Engineer: The target is a META domain-containing protein from Streptomyces.

Target sequence: MSVPQPVTGVDWRVDSLTVGDTTRHAPAVARLRIDADGKAAGNLGCNQFSARVTVHGDHLTFGDLRTTRMACAPDRMDFERALSRALTTGTLLAKADDGKLTLTDGAGDRIQLSRGTPG

Starting nanobody, numbered sequentially along the chain: EVQLVESGGGVVQPGGSLRLSCAASGFTISDYWMYWYRQAAGIERELIARIEDSGSTRYVDSVKGRFTISRDNSENTMYLQMNSLRAEDTGLYYCAKETEDPEKSIYGLIWGQGTLVTVSS

Predicted starting complex, target first:
């Protein structure tokens, strides 16, 4: 029964990305949506993206991440690169609670997200 | 052609040591993030360590203090020194390279074939 419904079908806003000891606040446009059919899409900070996602319990594995080809300011491109790495490095542990989602890899890097405002 | 060839796996007793190698060709390893993963029977591949283009390293908690990732840029080879091995370290060990293909706007990992490590009495 415990389907990851709070994870899928939700337009998640990316709030921050922690890589090693460095936390970056996400650009407002950064978003992630995971659909029940195994597809993910959103915005990495500059470019829109699509990806495949495999769900195994509370673990997510992203693959085939493809982007549009826009150029933005260097800080947006740096965020996009860092987020792309975090999403595709391997399996992420997903914890969803109270409209928040945290994706953590085994090395302690974290993506922190919040549910977008309805409507 | 990007190729990754792992070697150095084998059978070792608990508490022992092994050094794995990942020989890379078709790219310069110091230009990219490189990773070691392992896969035990019946389990998904798990990240165990990475080395960034800067030389910075990160490890999962289960191997911290026991495993060391490194590289020799003149040999274009990445290493994993594994000390104080435990039965739960048994598995197939893979090296991986991040991929960025700006022409196709595709991100992901490129994998080697794996080398088997068995820790048993």
């Amino acid at each position: 029964m415990s389907v990851p419904q709070p994870v899928t079908g939700v337009d998640w806003r990316v709030d921050s990305l922690t890589v090693g000891d460095t936390t970056r606040h996400a650009p407002a446009v950064a978003r992630l949506r995971i659909d029940a059919d195994g597809k993910a899409a959103g915005n990495l900070g500059c470019n829109q993206f699509s990806a495949r996602v495999t769900v195994h319990g509370d673990h997510l594995t992203f693959g085939d991440l493809r982007t549009t080809r826009m150029a933005c300011a260097p800080d947006r491109m740096d965020f996009e690169r860092a987020l792309s790495r975090a999403l595709t490095t391997g399996t992420l542990l997903a914890k969803a609670d109270d409209g928040k989602l945290t994706l953590t890899d085994g090395a302690g890097d974290r993506i922190q997200l919040s549910r977008g405002t309805p409507g | 052609e990007v190729q990754l060839v792992e070697s150095g796996g084998g059978v070792v007793q608990p508490g022992g040591s092994l050094r794995l190698s990942c020989a890379a060709s078709g790219f310069t390893i110091s230009d990219y993030w490189m990773y070691w993963y392992r896969q035990a029977a019946g389990i998904e591949r798990e990240l165990i360590a990475r080395i960034e283009d800067s030389g910075s390293t990160r490890y999962v908690d289960s191997v911290k203090g026991r495993f060391t990732i490194s590289r020799d840029n003149s040999e274009n080879t990445m290493y994993l020194q594994m000390n104080s091995l435990r039965a739960e370290d048994t598995g197939l060990y893979y090296c991986a390279k991040e991929t960025e293909d700006p022409e196709k706007s595709i991100y992901g990992l490129i994998w080697g074939q794996g080398t088997l490590v068995t820790v048993s009495s």

Analyst: All structures and binding effects here are computed estimates that experiments would have to confirm.

Engineer: What does W33Y do in the binder's CDR1?

Analyst: It is computed to be unfavorable against the starting design, our reference. W33 rests against target R85, and tyrosine keeps that contact. The smaller ring may offer less surface to the arginine's flat, charged end.

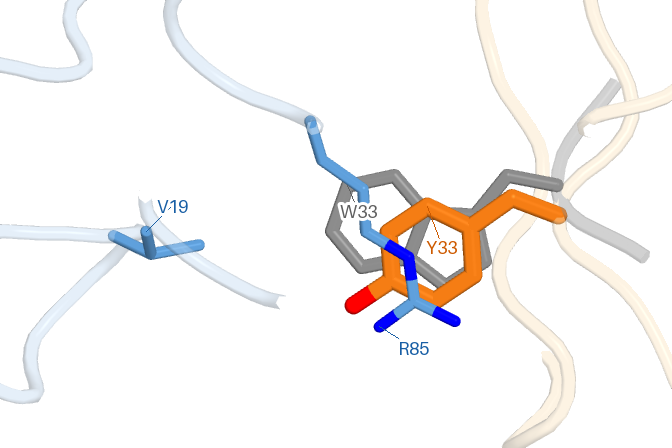
W33Y near target V19 and R85, with the old side chain gray, the new one orange and target residues blue. In every panel, a dashed line is a polar contact in that particular model; the text follows the consensus of the predictions, so the two can differ.

Engineer: And E98D, in CDR3?

Analyst: That mutation is also computed to be unfavorable. Binder E98 forms a salt bridge with target R85, while aspartate both bridges to it and lies against it. The charge pairing survives the shorter side chain, so the contacts don't explain the loss.

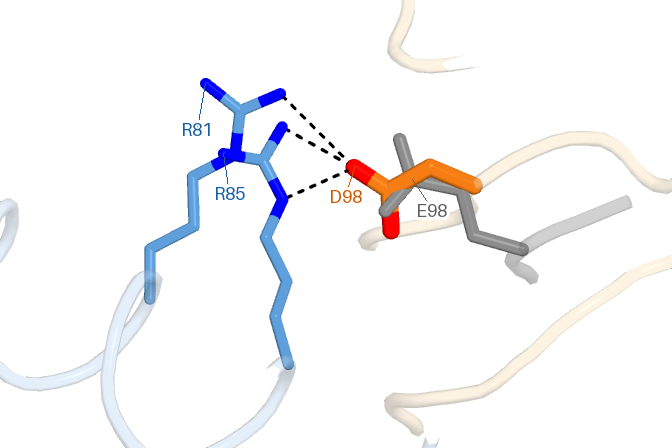
E98D with target R81 and R85.

Engineer: What happens with Y107E, further along CDR3?

Analyst: The computed effect is strongly unfavorable. Binder Y107 makes a backbone-to-backbone hydrogen bond with target L65 and nestles against L65, T67 and S84. With glutamate, the complex cannot be modelled reliably. A negative charge may be costly on this uncharged patch.

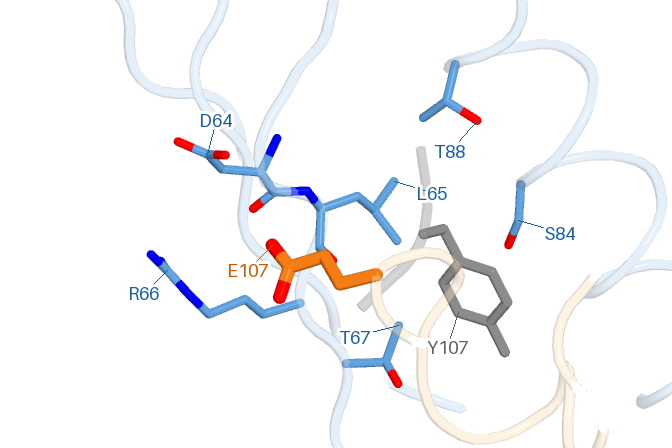
Y107E among target L65, R66, T67 and S84.

Engineer: Does K104S in the same loop matter?

Analyst: It is computed to be neutral. Binder K104 has no consistent partner, and serine only grazes target R69, so there seems little to lose or gain. The reference keeps lysine.

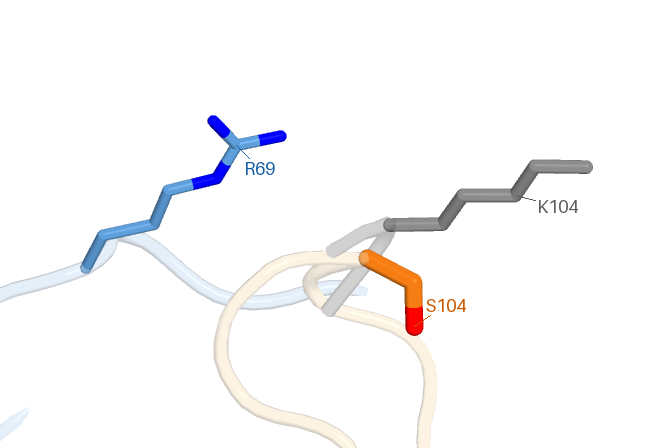
K104S beside target R69.

Engineer: How about its neighbor, S105G?

Analyst: This variant is computed to be favorable and becomes the reference. Binder S105 leans on target T67, and their backbones share a hydrogen bond. Glycine keeps the bond but gives up the packing, and binder I106 eases off target R66. Since no contact is added, my inference is that glycine's conformational freedom lets the backbones pair with less strain.

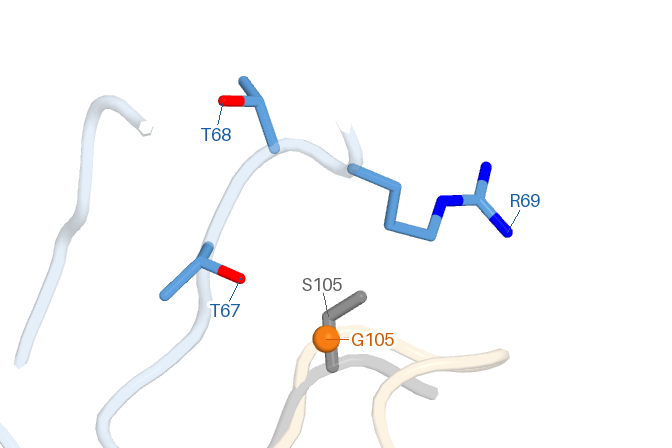
S105G alongside target T67, T68 and R69.

Engineer: With G105 in place, what do W33Y and Y59L do together?

Analyst: They are computed to be strongly unfavorable. Tyrosine at 33 still meets target R85, and binder position 59 in CDR2 only brushes target A107 with either side chain. Binder Y107 even gains a hydrogen bond to target E80. These contacts don't account for so large a drop, and neither mutation is isolated on this reference.

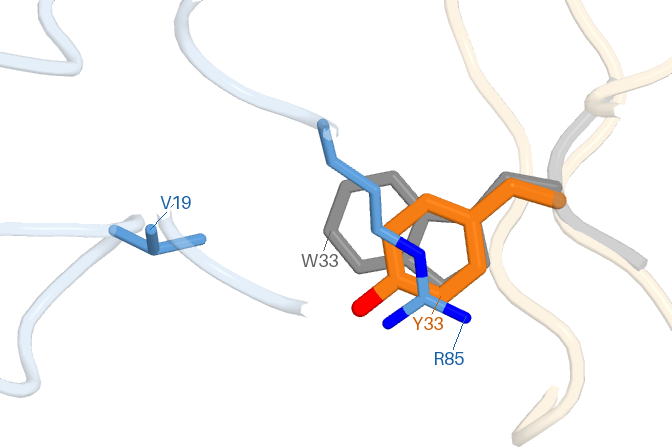
W33Y with target V19 and R85.

Engineer: What about E98D with Y107F?

Analyst: The pair is computed to be unfavorable. In this reference, binder E98 forms salt bridges with target R81 and R85, but aspartate reaches only R85. Phenylalanine preserves the backbone bond to target L65 and the packing against L65, T67 and S84. The shorter acid is a plausible cause, given its earlier result alone, though a cost from Y107F remains possible.

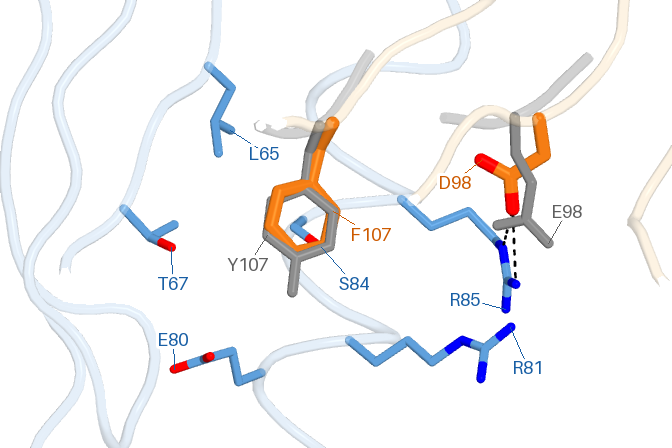
Y107F and E98D with target L65, T67, R81, S84 and R85.

Engineer: And W33Y paired with Y59M?

Analyst: That combination is computed to be very unfavorable. The ring at 33 stays against target R85, methionine loses the faint contact with target A107, and binder Y107 again picks up a hydrogen bond to target E80. Binder Y59 might help support the nanobody's own structure, but the contacts leave the size of the loss unexplained.

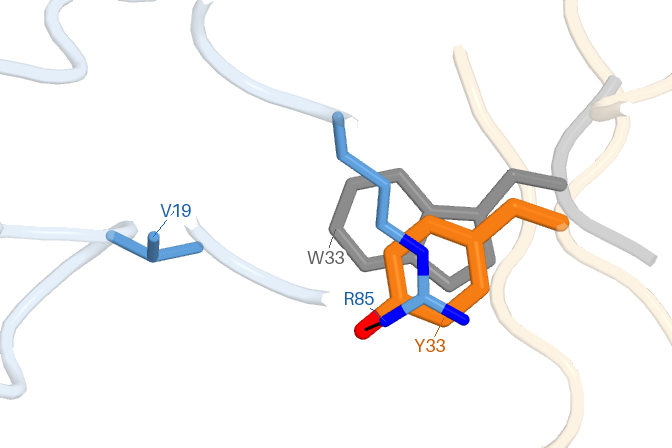
W33Y next to target V19 and R85.

Engineer: What does R50Q do in CDR2?

Analyst: Its computed effect is strongly unfavorable. Binder R50 forms a salt bridge with target D109, and the glutamine variant has no dependable predicted placement. Glutamine can donate hydrogen bonds but is shorter and uncharged, which suggests that this site needs arginine's charge, its reach or both.

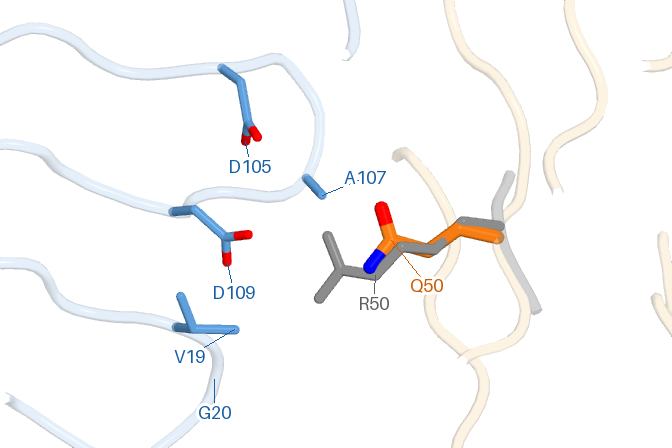
R50Q near target V19, D105 and D109.

Engineer: How does K104S fare now that glycine sits next to it?

Analyst: Again it is computed to be neutral, and it is not carried forward. Lysine and serine both skim target R69. The salt bridge from binder E100 to target R81 disappears without an evident penalty, hinting that it contributes little.

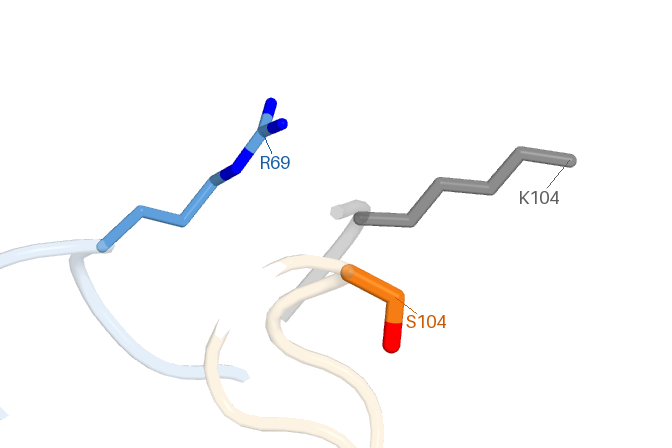
K104S with target R69.

Engineer: What about R58K in CDR2?

Analyst: The swap is computed to be unfavorable. Binder R58 lies against target G20 and hydrogen-bonds to the backbone of target A107, whereas lysine makes only glancing contact with them. The charge is unchanged, so arginine's broad hydrogen-bonding tip probably makes the difference.

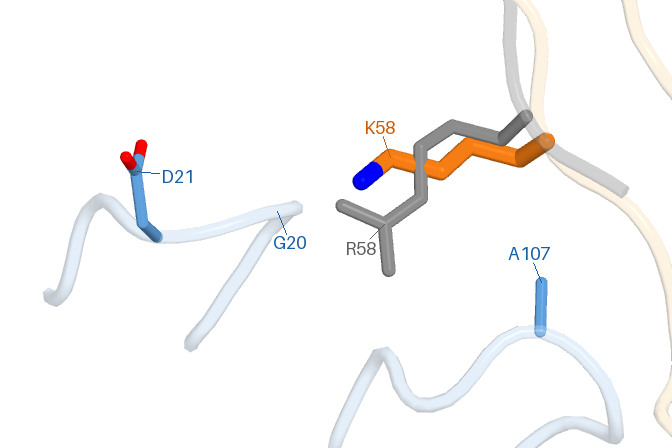
R58K beside target G20, D21 and A107.

Engineer: And R50F together with Y107L?

Analyst: This variant is computed to be highly unfavorable. The reference has binder R50 paired with target D109, and binder Y107 against target L65, T67 and S84. No trustworthy arrangement emerges after the mutations. Losing the salt bridge would fit the R50Q result, but leucine's share cannot be separated out.

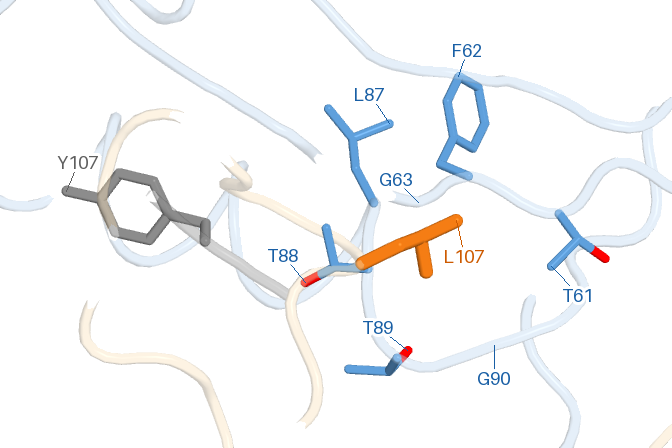
Y107L, with the variant laid onto the reference's pose, shown with target T61, F62, L87, T88 and T89.

Engineer: What does K104W do?

Analyst: It is computed to be unfavorable. Tryptophan presses against target R69, which lysine hardly reaches, but binder E100 loses both its packing and its salt bridge with target R81. That bridge also vanishes in the neutral serine variant, so I suspect a broader disturbance of the loop by the bulky ring.

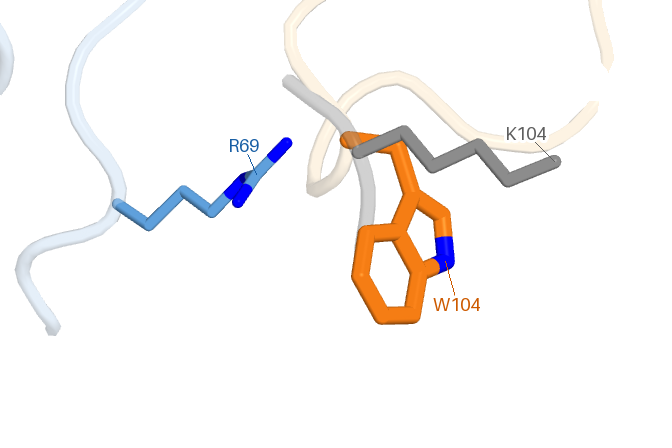
K104W beside target R69.

Engineer: Back in CDR1, how about W33L?

Analyst: Leucine is computed to be strongly unfavorable. Where tryptophan lies against target R85, the variant gives no reliable complex to inspect. Aromatic rings can stack on arginine in a cation-pi interaction, which could explain why tyrosine alone costs less than leucine does.

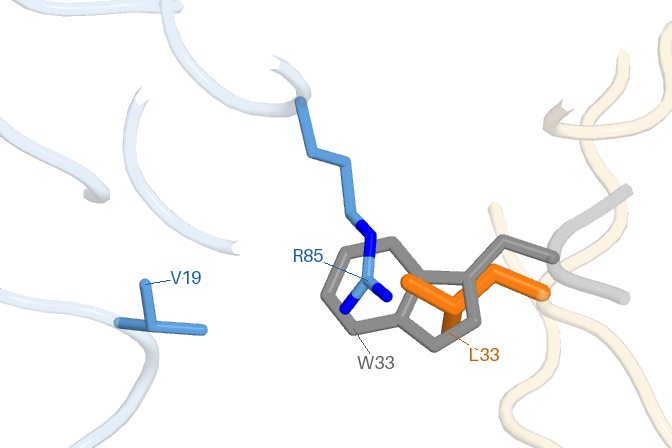
W33L near target V19 and R85.

Engineer: What happens when E100Y and K104S come together in CDR3?

Analyst: They are computed to be favorable, and both join S105G in the reference. Tyrosine gives up the salt bridge to target R81 but still lies against it, and S104 goes beyond lysine's light touch to a backbone hydrogen bond with target R69. Binder I106 regains target R66, and binder Y107 adds contact with target L44 and a hydrogen bond to target E80, while binder L109 loses its packing with target T89. K104S alone is neutral, so the gain probably comes from tyrosine or from the combination.

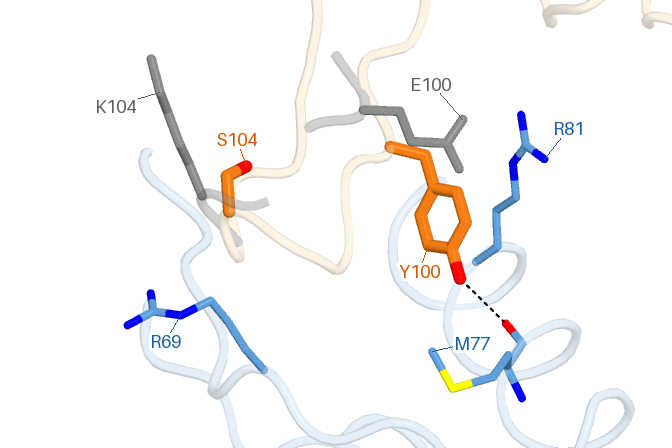
E100Y and K104S with target R69, M77 and R81.

Engineer: On that reference, what does Y107A do?

Analyst: Alanine is computed to be favorable and is carried forward. The tyrosine's packing against target L44, L65, T67, E80 and S84 goes, along with its hydrogen bond to E80, but the backbone bond to L65 stays. Binder Y100 now hydrogen-bonds to target E80, binder L47 settles against target T89, and binder E98 against target R85, though binder I106 loosens from target R66. A small, uncharged residue may let the rest of the interface seat better, without the charge that glutamate brings here.

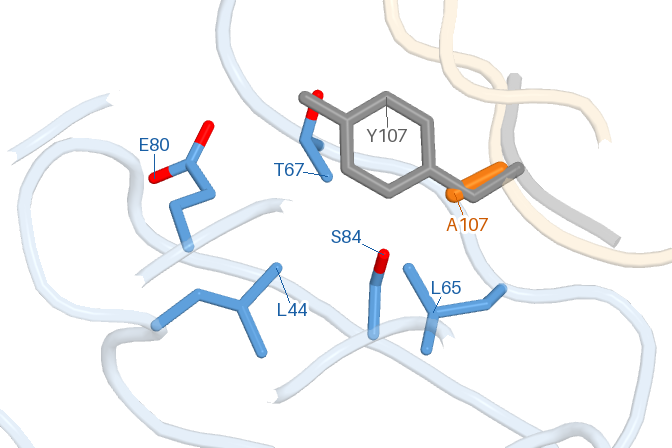
Y107A among target L44, L65, T67, E80 and S84.

Engineer: How about W33I with G108E?

Analyst: Together they are computed to be strongly unfavorable. Binder W33 now covers target V19 and R85, and binder G108 in CDR3 just brushes target T88. The variant cannot be placed with confidence. Losing the ring fits the other results at 33, but replacing glycine with an acid may also hurt.

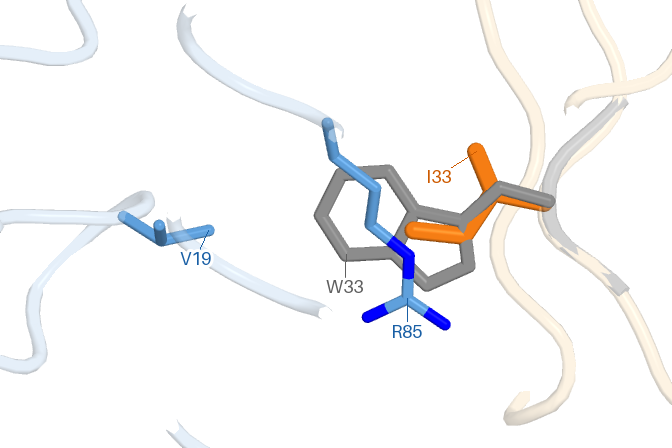
W33I, with the variant laid onto the reference's pose, near target V19 and R85.

Engineer: And E98F?

Analyst: The computed result is unfavorable. Phenylalanine lies against target S84, R85 and T89 but cannot make glutamate's salt bridges to R81 and R85. Binder E44 gains a hydrogen bond to target T61, and binder L109 replaces binder L47 against target T89. The new contacts apparently don't repay the lost charge pairing.

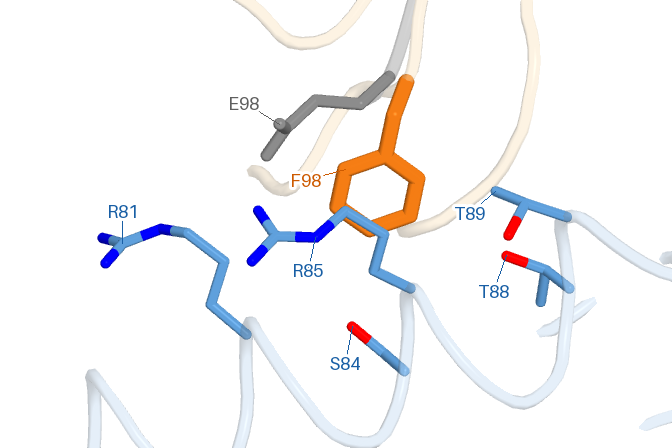
E98F with target R81, S84, R85 and T89.

Engineer: What does I106T do in CDR3?

Analyst: It is computed to be neutral, so isoleucine stays. Either residue only grazes target L65, R66 and T67, which may be why the added polarity matters so little.

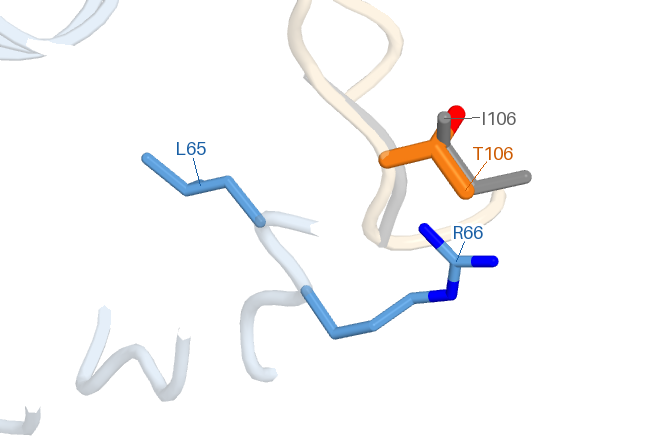
I106T beside target L65 and R66.

Engineer: Which design is best overall?

Analyst: The one carrying E100Y, K104S, S105G and Y107A, whose binding is computed to be far more favorable than the start's: EVQLVESGGGVVQPGGSLRLSCAASGFTISDYWMYWYRQAAGIERELIARIEDSGSTRYVDSVKGRFTISRDNSENTMYLQMNSLRAEDTGLYYCAKETYDPESGIAGLIWGQGTLVTVSS

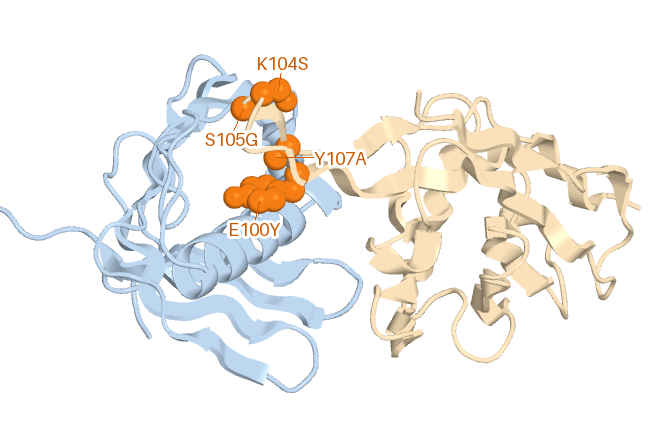
The whole final complex, with the target pale blue, the binder pale orange and side chains that differ from the start as orange spheres.

Engineer: So what does this target want from a binder?

Analyst: The predictions favor aromatic rings and a long acid around the target helix bearing R81 and R85. Binder W33 covers target R85 and V19, binder E98 pairs with both arginines, and binder Y100, introduced alongside S104, lies against target R81 and hydrogen-bonds to E80. Target D109 is best met by arginine at binder position 50. Arginine is also preferred to lysine at 58, though it is not a main contact in the final model.

Along the target loop at L65 and T67, the predictions favor backbone hydrogen bonds from small residues, binder A107 and G105. Around these, binder Y35, Y37 and L47 meet target T89, while binder E44, V60 and P102 meet target H56, G106 and M77 respectively, although no variant tests those positions.

For predicted binding, the changes to avoid are a smaller or nonaromatic residue at 33, loss of arginine at 50, a shorter or uncharged residue at 98, tryptophan's bulk at 104 and an acid at 107.